# Designing a minibinder against a DUF3224 domain-containing protein

Target sequence: MSENPRLPAACLLLALAVAGGVSPGARAAEPPSSPPPAREAPMTQHAQGLFDVKLSPLDLHDKAGGDARRGRMALDKTFHGDLDATGSGEMLTAAGDAQGSAGYVAIERVTGTLHGRSGSFALQHSGTLTRGTPELSITVVPDSGTGALAGISGRMTITISDGKHHYDFRYTLPQP

Starting binder: MTIKDAKKLLDEEMKEYPKEVREEVKKILEEEFKNLSSEEMKEYFMEFVEEMKKKIMSEFFESV

All structures and binding effects described here are computed predictions, not measurements.

## 1. p.Glu16Asp and p.Phe61Leu

Problem: The binder's loop residue Glu16 grazes target Arg131, while Phe61 in helix 3 rests on target Thr93, Ala102 and Tyr104. What do smaller side chains do?

Solution: The pair is predicted to strengthen binding, and this mutant becomes the parent sequence. Asp16 forms a salt bridge with target Arg131, and Leu61 keeps the old contacts while adding target Met91. Either charge pairing or a better hydrophobic fit could be responsible.

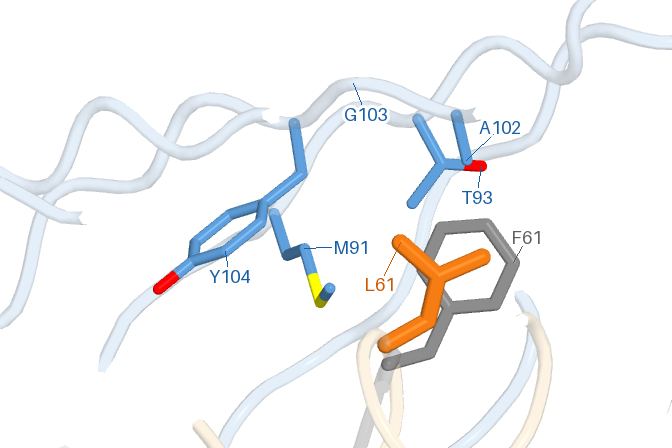
Swap p.Phe61Leu (old side chain gray, new orange) beside target Met91, Thr93 and Tyr104 (blue). Here and below, any dashes link polar atoms that lie close in one sampled model; the description keeps to bonds found in a majority of the models.

## 2. p.Glu59Val and p.Phe60Ile

Problem: In helix 3, Glu59 hydrogen-bonds to target Leu12's backbone, and Phe60 lies against target Tyr104, Gly127, Thr128, Leu129 and Pro134. Can branched side chains substitute?

Solution: The mutant scores far below the parent sequence and cannot be placed reliably. Isoleucine may cover that surface poorly, and both replacements are beta-branched, which tends to disfavor helices.

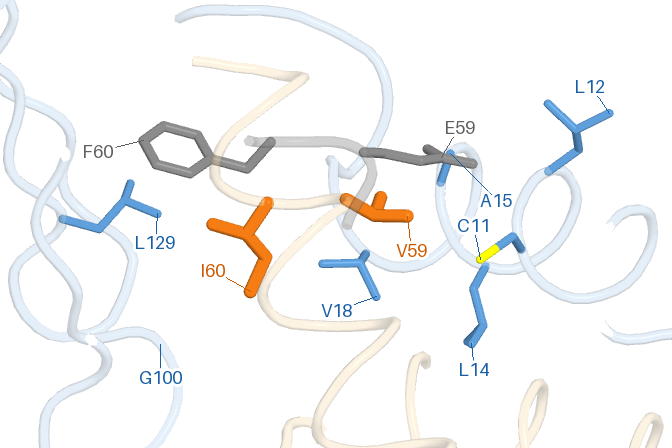
Swaps p.Glu59Val and p.Phe60Ile with target Leu12 and Leu129.

## 3. p.Glu24His and p.Met57Asp

Problem: Glu24 in helix 2 brushes target Leu12, and Met57 in helix 3 meets target Ala95 and Ala102. How do these swaps fare?

Solution: They are predicted to destabilize the complex greatly, leaving its geometry uncertain. Placing aspartate's charge against nonpolar alanines is a plausible cost.

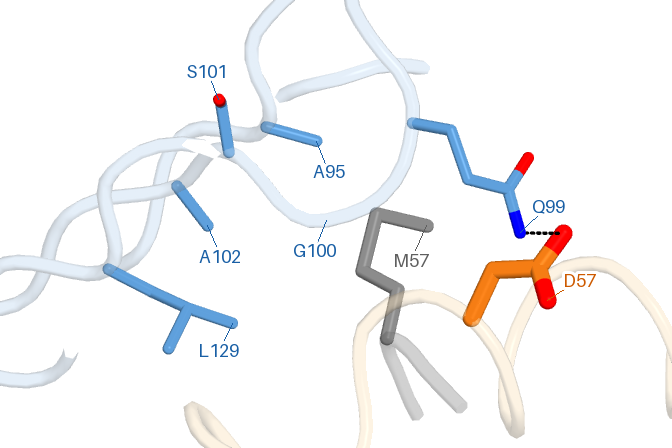
Swap p.Met57Asp with target Ala95 and Ala102.

## 4. p.Tyr17His and p.Glu40Leu

Problem: The binder's loop residue Tyr17 touches target Arg131 and Gly132 and hydrogen-bonds to target Gln99's backbone. Glu40 in helix 3 has no lasting contact. What follows?

Solution: Binding is predicted to weaken sharply. His17 keeps the hydrogen bond but loses target Gly132, and neighboring Asp16 loses its salt bridge. The smaller ring may support the loop less well, though Leu40 could contribute.

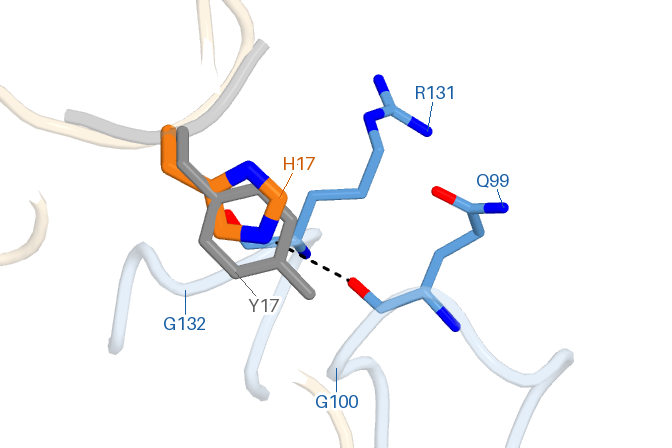
Swap p.Tyr17His with target Gln99, Arg131 and Gly132.

## 5. p.Phe33Trp and p.Met52Tyr

Problem: Phe33 in helix 2 lacks a consistent target partner, and Met52 in helix 3 skims target Leu12. Is there room for more bulk?

Solution: The pair is computed to be highly unfavorable. No dependable arrangement emerges, so crowding between the binder's helices is only a guess.

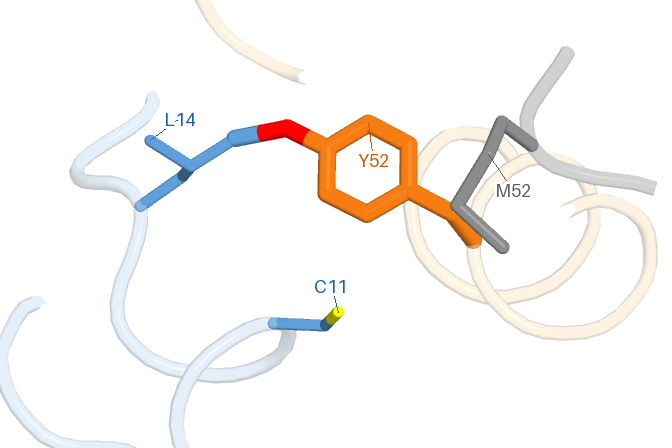
Swap p.Met52Tyr with target Cys11 and Leu14.

## 6. p.Glu40Gln and p.Lys53Asp

Problem: In helix 3, Glu40 makes no regular contact, while Lys53 lightly touches target Gln99 and Gly100. What does changing their charges do?

Solution: This mutant scores below the parent sequence. Asp53 still grazes target Gln99, whose backbone now bonds to binder Asp16 instead of Tyr17, and binder Met57 loses target Ala95. These mixed changes offer no clear explanation.

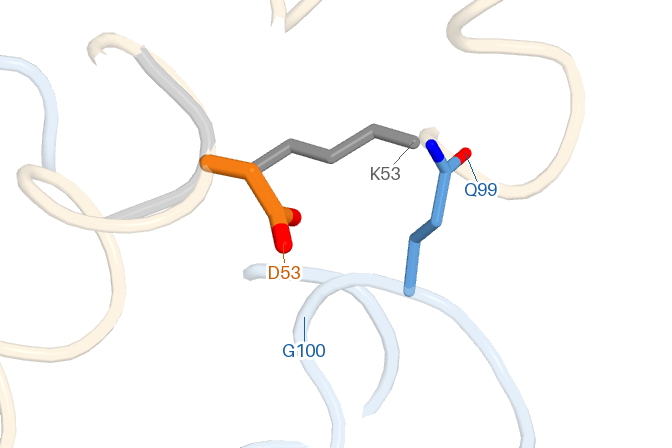
Swap p.Lys53Asp with target Gln99 and Gly100, the old binder overlaid on the new pose.

## 7. p.Phe60Thr and p.Leu61Val

Problem: Binder Phe60 and Leu61 together cover target strand residues including Met91, Tyr104 and Leu129. Will smaller residues serve?

Solution: The swaps are predicted to weaken binding severely, and the binder's position becomes unclear. As in mutant 2, lost aromatic surface and added beta-branching are likely costs.

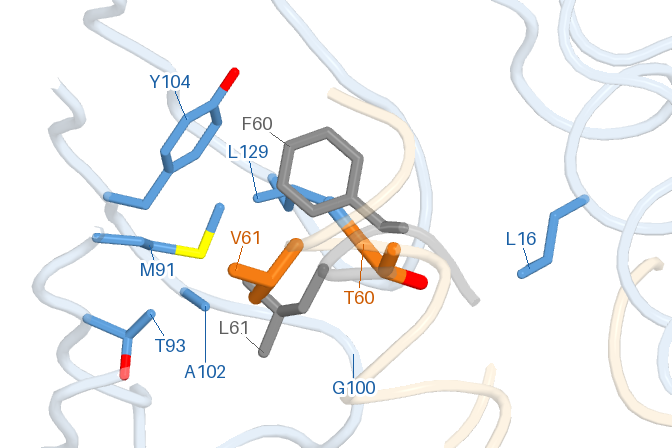
Swaps p.Phe60Thr and p.Leu61Val with target Met91, Tyr104 and Leu129.

## 8. p.Glu32Lys and p.Ile56Met

Problem: Glu32 in helix 2 contacts target Leu7 and Pro8, and Ile56 in helix 3 contacts target Leu12. What do charge reversal and added flexibility bring?

Solution: Together they are predicted to destabilize the complex. The binder shifts, Lys32 disengages, Met56 only brushes target Leu129 and Gly132, and Asp16's salt bridge disappears. The original residues may help hold the binder in register.

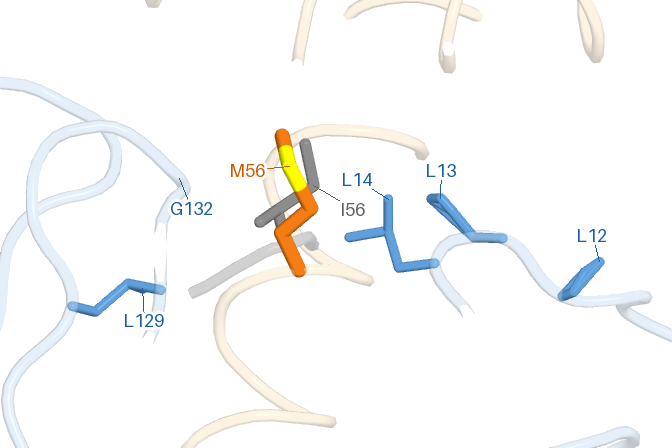
Swap p.Ile56Met with target Leu12, Leu129 and Gly132.

## 9. p.Lys55Tyr and p.Glu59Ala

Problem: In helix 3, Lys55 and Glu59 hydrogen-bond to the backbones of target Ala10 and Leu12, respectively. How much do these bonds matter?

Solution: The mutant scores about level with the parent sequence, which is retained. Tyr55 now bonds to target Leu12's backbone, possibly compensating, while Ala59 just reaches target Leu16.

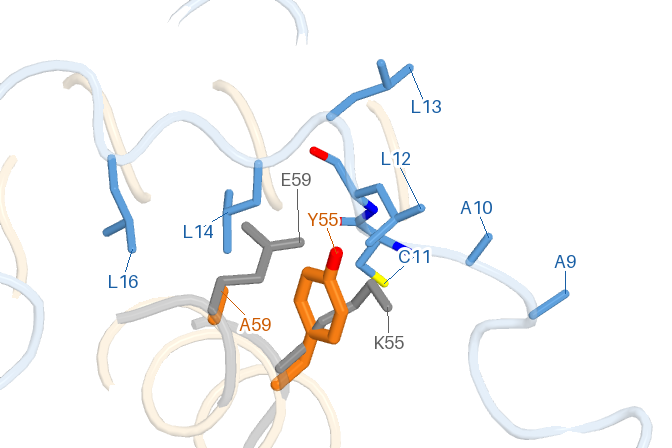
Swaps p.Lys55Tyr and p.Glu59Ala with target Ala10, Leu12 and Leu16.

## 10. p.Met57Leu and p.Glu62Tyr

Problem: Binder Met57 meets target Ala95 and Ala102. Further along helix 3, Glu62 touches target Leu55, and its backbone bonds to target His165. Do leucine and tyrosine suit these sites?

Solution: The combination is computed to be strongly unfavorable. Leu57 loses target Ala95, and binder Leu61 loses target Ala102. Tyr62 keeps the backbone bond and leans on target Val53 and His165. Looser packing may explain part of the drop.

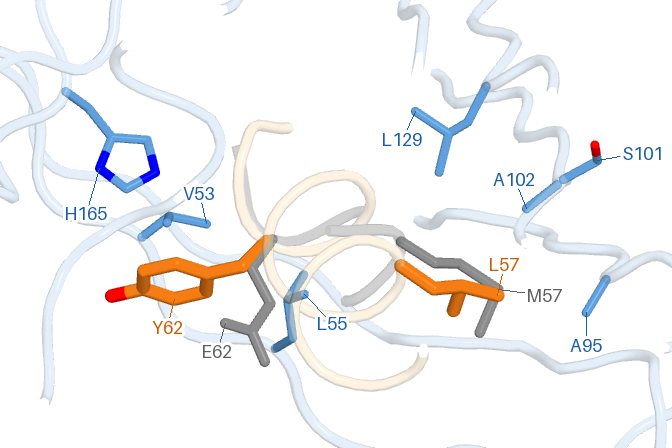
Swaps p.Met57Leu and p.Glu62Tyr with target Val53, Ala102 and His165.

## 11. p.Tyr17Ile and p.Phe33Gln

Problem: Binder Tyr17 engages target Gln99, Arg131 and Gly132, whereas Phe33 has no stable target contact. Are their rings replaceable?

Solution: The mutant scores far below the parent sequence, with no trustworthy placement. Isoleucine cannot make a side-chain hydrogen bond, and Gln33 might disturb the binder's own fold.

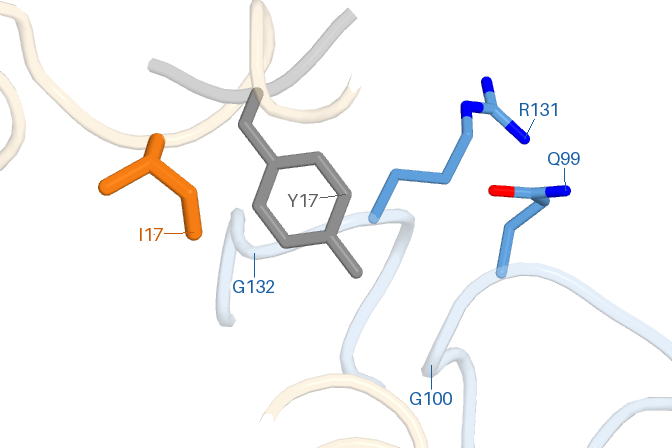
Swap p.Tyr17Ile, overlaid on the earlier design's pose, with target Gln99 and Arg131.

## 12. p.Tyr44Ala and p.Ile56Glu

Problem: In helix 3, Tyr44 lies against target Arg6, and Ile56 against target Leu12. What happens when one shrinks and the other gains a charge?

Solution: These swaps are predicted to destabilize the complex markedly. Its structure is too uncertain to read, but glutamate probably suits a leucine neighbor poorly.

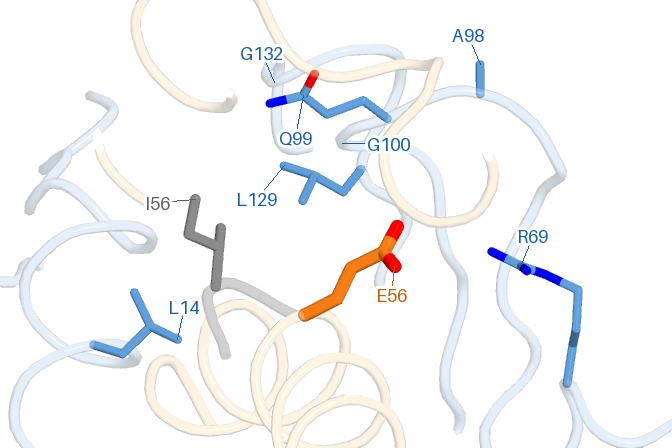
Swap p.Ile56Glu with target Leu14, Leu129 and Gly132.

## 13. p.Glu24Asn and p.Glu40Val

Problem: Binder Glu24 only skims target Leu12, and Glu40 has no persistent partner. Does removing both charges matter?

Solution: Predicted binding is essentially unchanged, and neither swap is kept. Asn24 grazes target Ala15 and Val40 meets target Glu3, suggesting tolerant positions at the interface's edge.

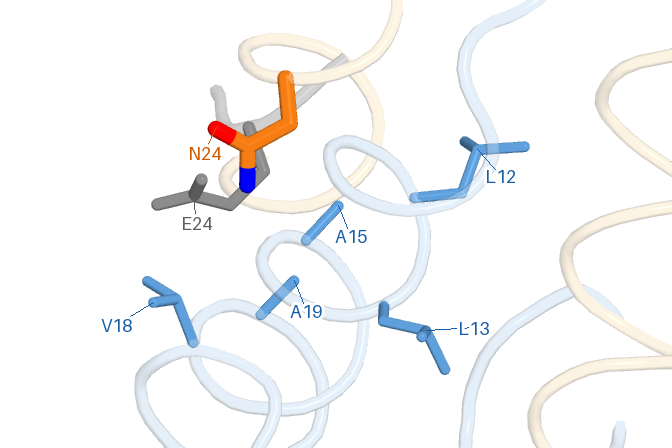
Swap p.Glu24Asn with target Leu12 and Ala15.

## 14. p.Leu36Val and p.Lys55Phe

Problem: The binder's loop residue Leu36 brushes target Arg6, while Lys55 contacts target Ala10 and Leu12. How do valine and phenylalanine compare?

Solution: The pair is computed to be roughly neutral, so the parent sequence stays. Val36 skims target Met1, and Phe55 lies against target Leu7, Cys11 and Leu12. This hydrophobic contact may offset the hydrogen bonds lost at binder positions 55 and 59.

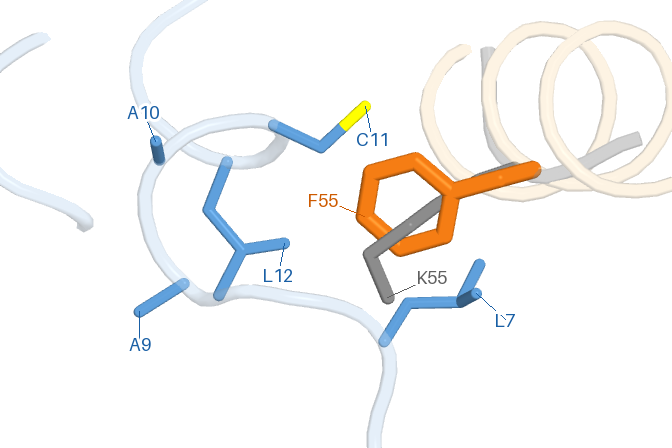
Swap p.Lys55Phe with target Leu7, Cys11 and Leu12.

## 15. p.Glu51Pro and p.Glu62Tyr

Problem: In helix 3, Glu51 just reaches target Leu7, and Glu62 contacts target Leu55 and His165. What comes of replacing both?

Solution: Binding is predicted to weaken greatly, and no reliable complex emerges. Proline lacks the backbone hydrogen a helix needs and may distort it. Tyr62, also present in mutant 10, could share the blame.

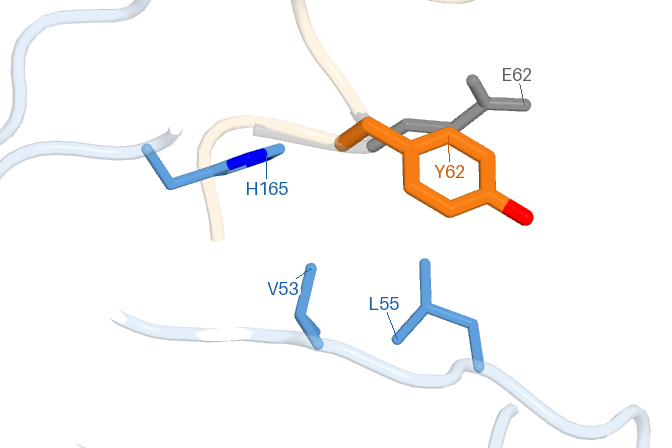
Swap p.Glu62Tyr with target Val53, Leu55 and His165.

## 16. p.Pro18Ser and p.Tyr44Gln

Problem: The binder's loop residue Pro18 rests on target Gly132 and Thr133, and Tyr44 on target Arg6. What does trading rings for polar chains do?

Solution: The mutant scores far above the parent sequence and replaces it. Ser18 makes a backbone-to-backbone hydrogen bond with target Arg131, and Gln44 hydrogen-bonds to target Arg6. Binder Asp16 trades its salt bridge for a bond to target Gln99's backbone. Removing proline frees a backbone amide, which may let the loops pair, though neither swap is tested alone.

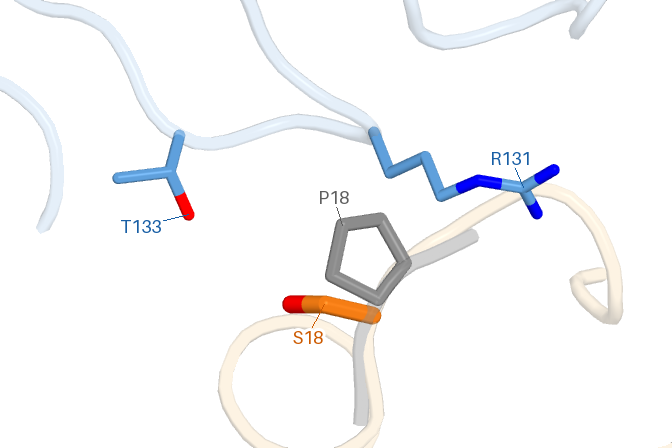
Swap p.Pro18Ser with target Arg131 and Thr133, the old binder overlaid on the new pose.

## 17. p.Glu47Asp and p.Leu61Lys

Problem: In helix 3 of the new parent sequence, Glu47 grazes target Arg6 and Leu61 contacts target Met91. How do aspartate and lysine fare?

Solution: They are computed to be very unfavorable. The binder shifts, Asp47 loses contact, and Lys61 leaves target Met91, its backbone bonding to target His165. The hydrophobic patch probably accommodates a charge poorly.

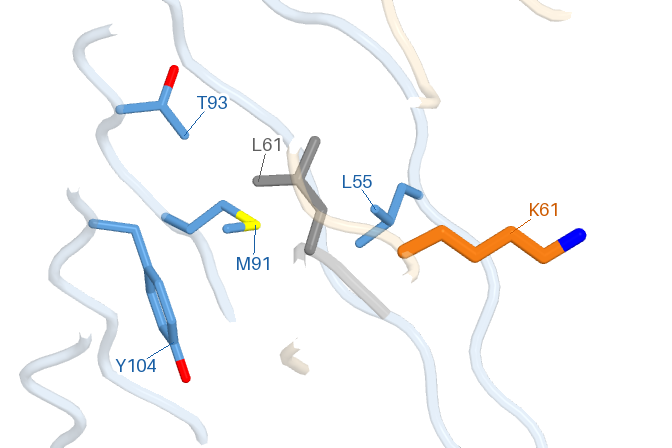
Swap p.Leu61Lys with target Met91 and Tyr104.

## 18. p.Lys42Gln and p.Gln44Leu

Problem: In helix 3, Lys42 has no regular target partner, while Gln44 hydrogen-bonds to target Arg6. Is that bond needed?

Solution: This mutant scores about the same as the parent sequence and is not adopted. Leu44 touches target Arg6 without the bond, while binder Glu47 and Lys15 gain bonds to target Asn4 and Arg131, respectively. The lost bond seems dispensable, or is compensated.

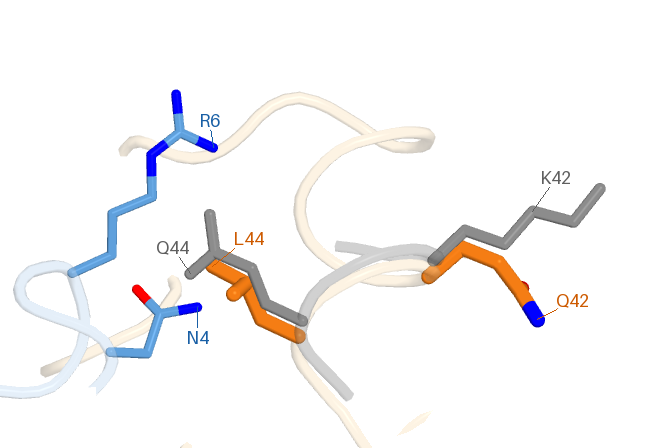
Swaps p.Lys42Gln and p.Gln44Leu with target Asn4 and Arg6.

## What this target wants

The best design is mutant 16, which carries p.Glu16Asp, p.Pro18Ser, p.Tyr44Gln and p.Phe61Leu. It scores far above the starting binder, and its interface is predicted with confidence.

Final sequence: MTIKDAKKLLDEEMKDYSKEVREEVKKILEEEFKNLSSEEMKEQFMEFVEEMKKKIMSEFLESV

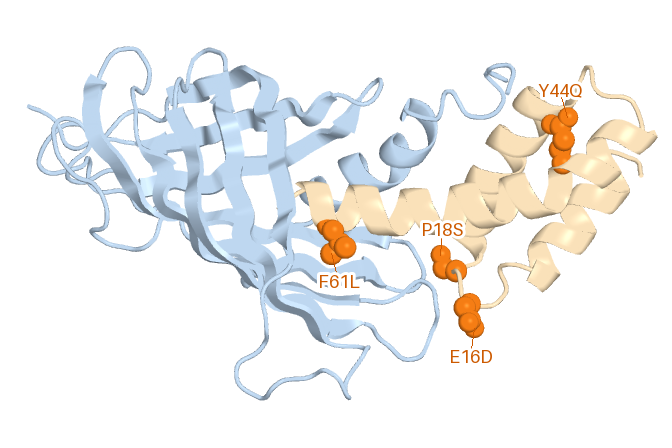
The final complex, with the target pale blue, the binder pale orange and side chains that differ from the start as orange spheres.

The predictions favor a hydrophobic face on binder helix 3: Ile56, Met57, aromatic Phe60 and Leu61, set against target Leu12, Met91, Ala102, Tyr104 and Leu129. They also favor a binder loop with Asp16, aromatic Tyr17 and Ser18, which offers hydrogen bonds to the backbones of target Gln99 and Arg131. Binder Glu32, near target Arg6, and Glu62, near target His165, appear worth keeping.

There is more freedom at binder positions 24 and 40, while position 44 accepts glutamine or leucine and position 55 accepts lysine or an aromatic ring. Because all swaps come in pairs, these individual preferences remain inferences. With that caution, the predictions favor avoiding charges at binder positions 56, 57 and 61, smaller residues at 17 and 60, tyrosine at 62, and proline within helix 3.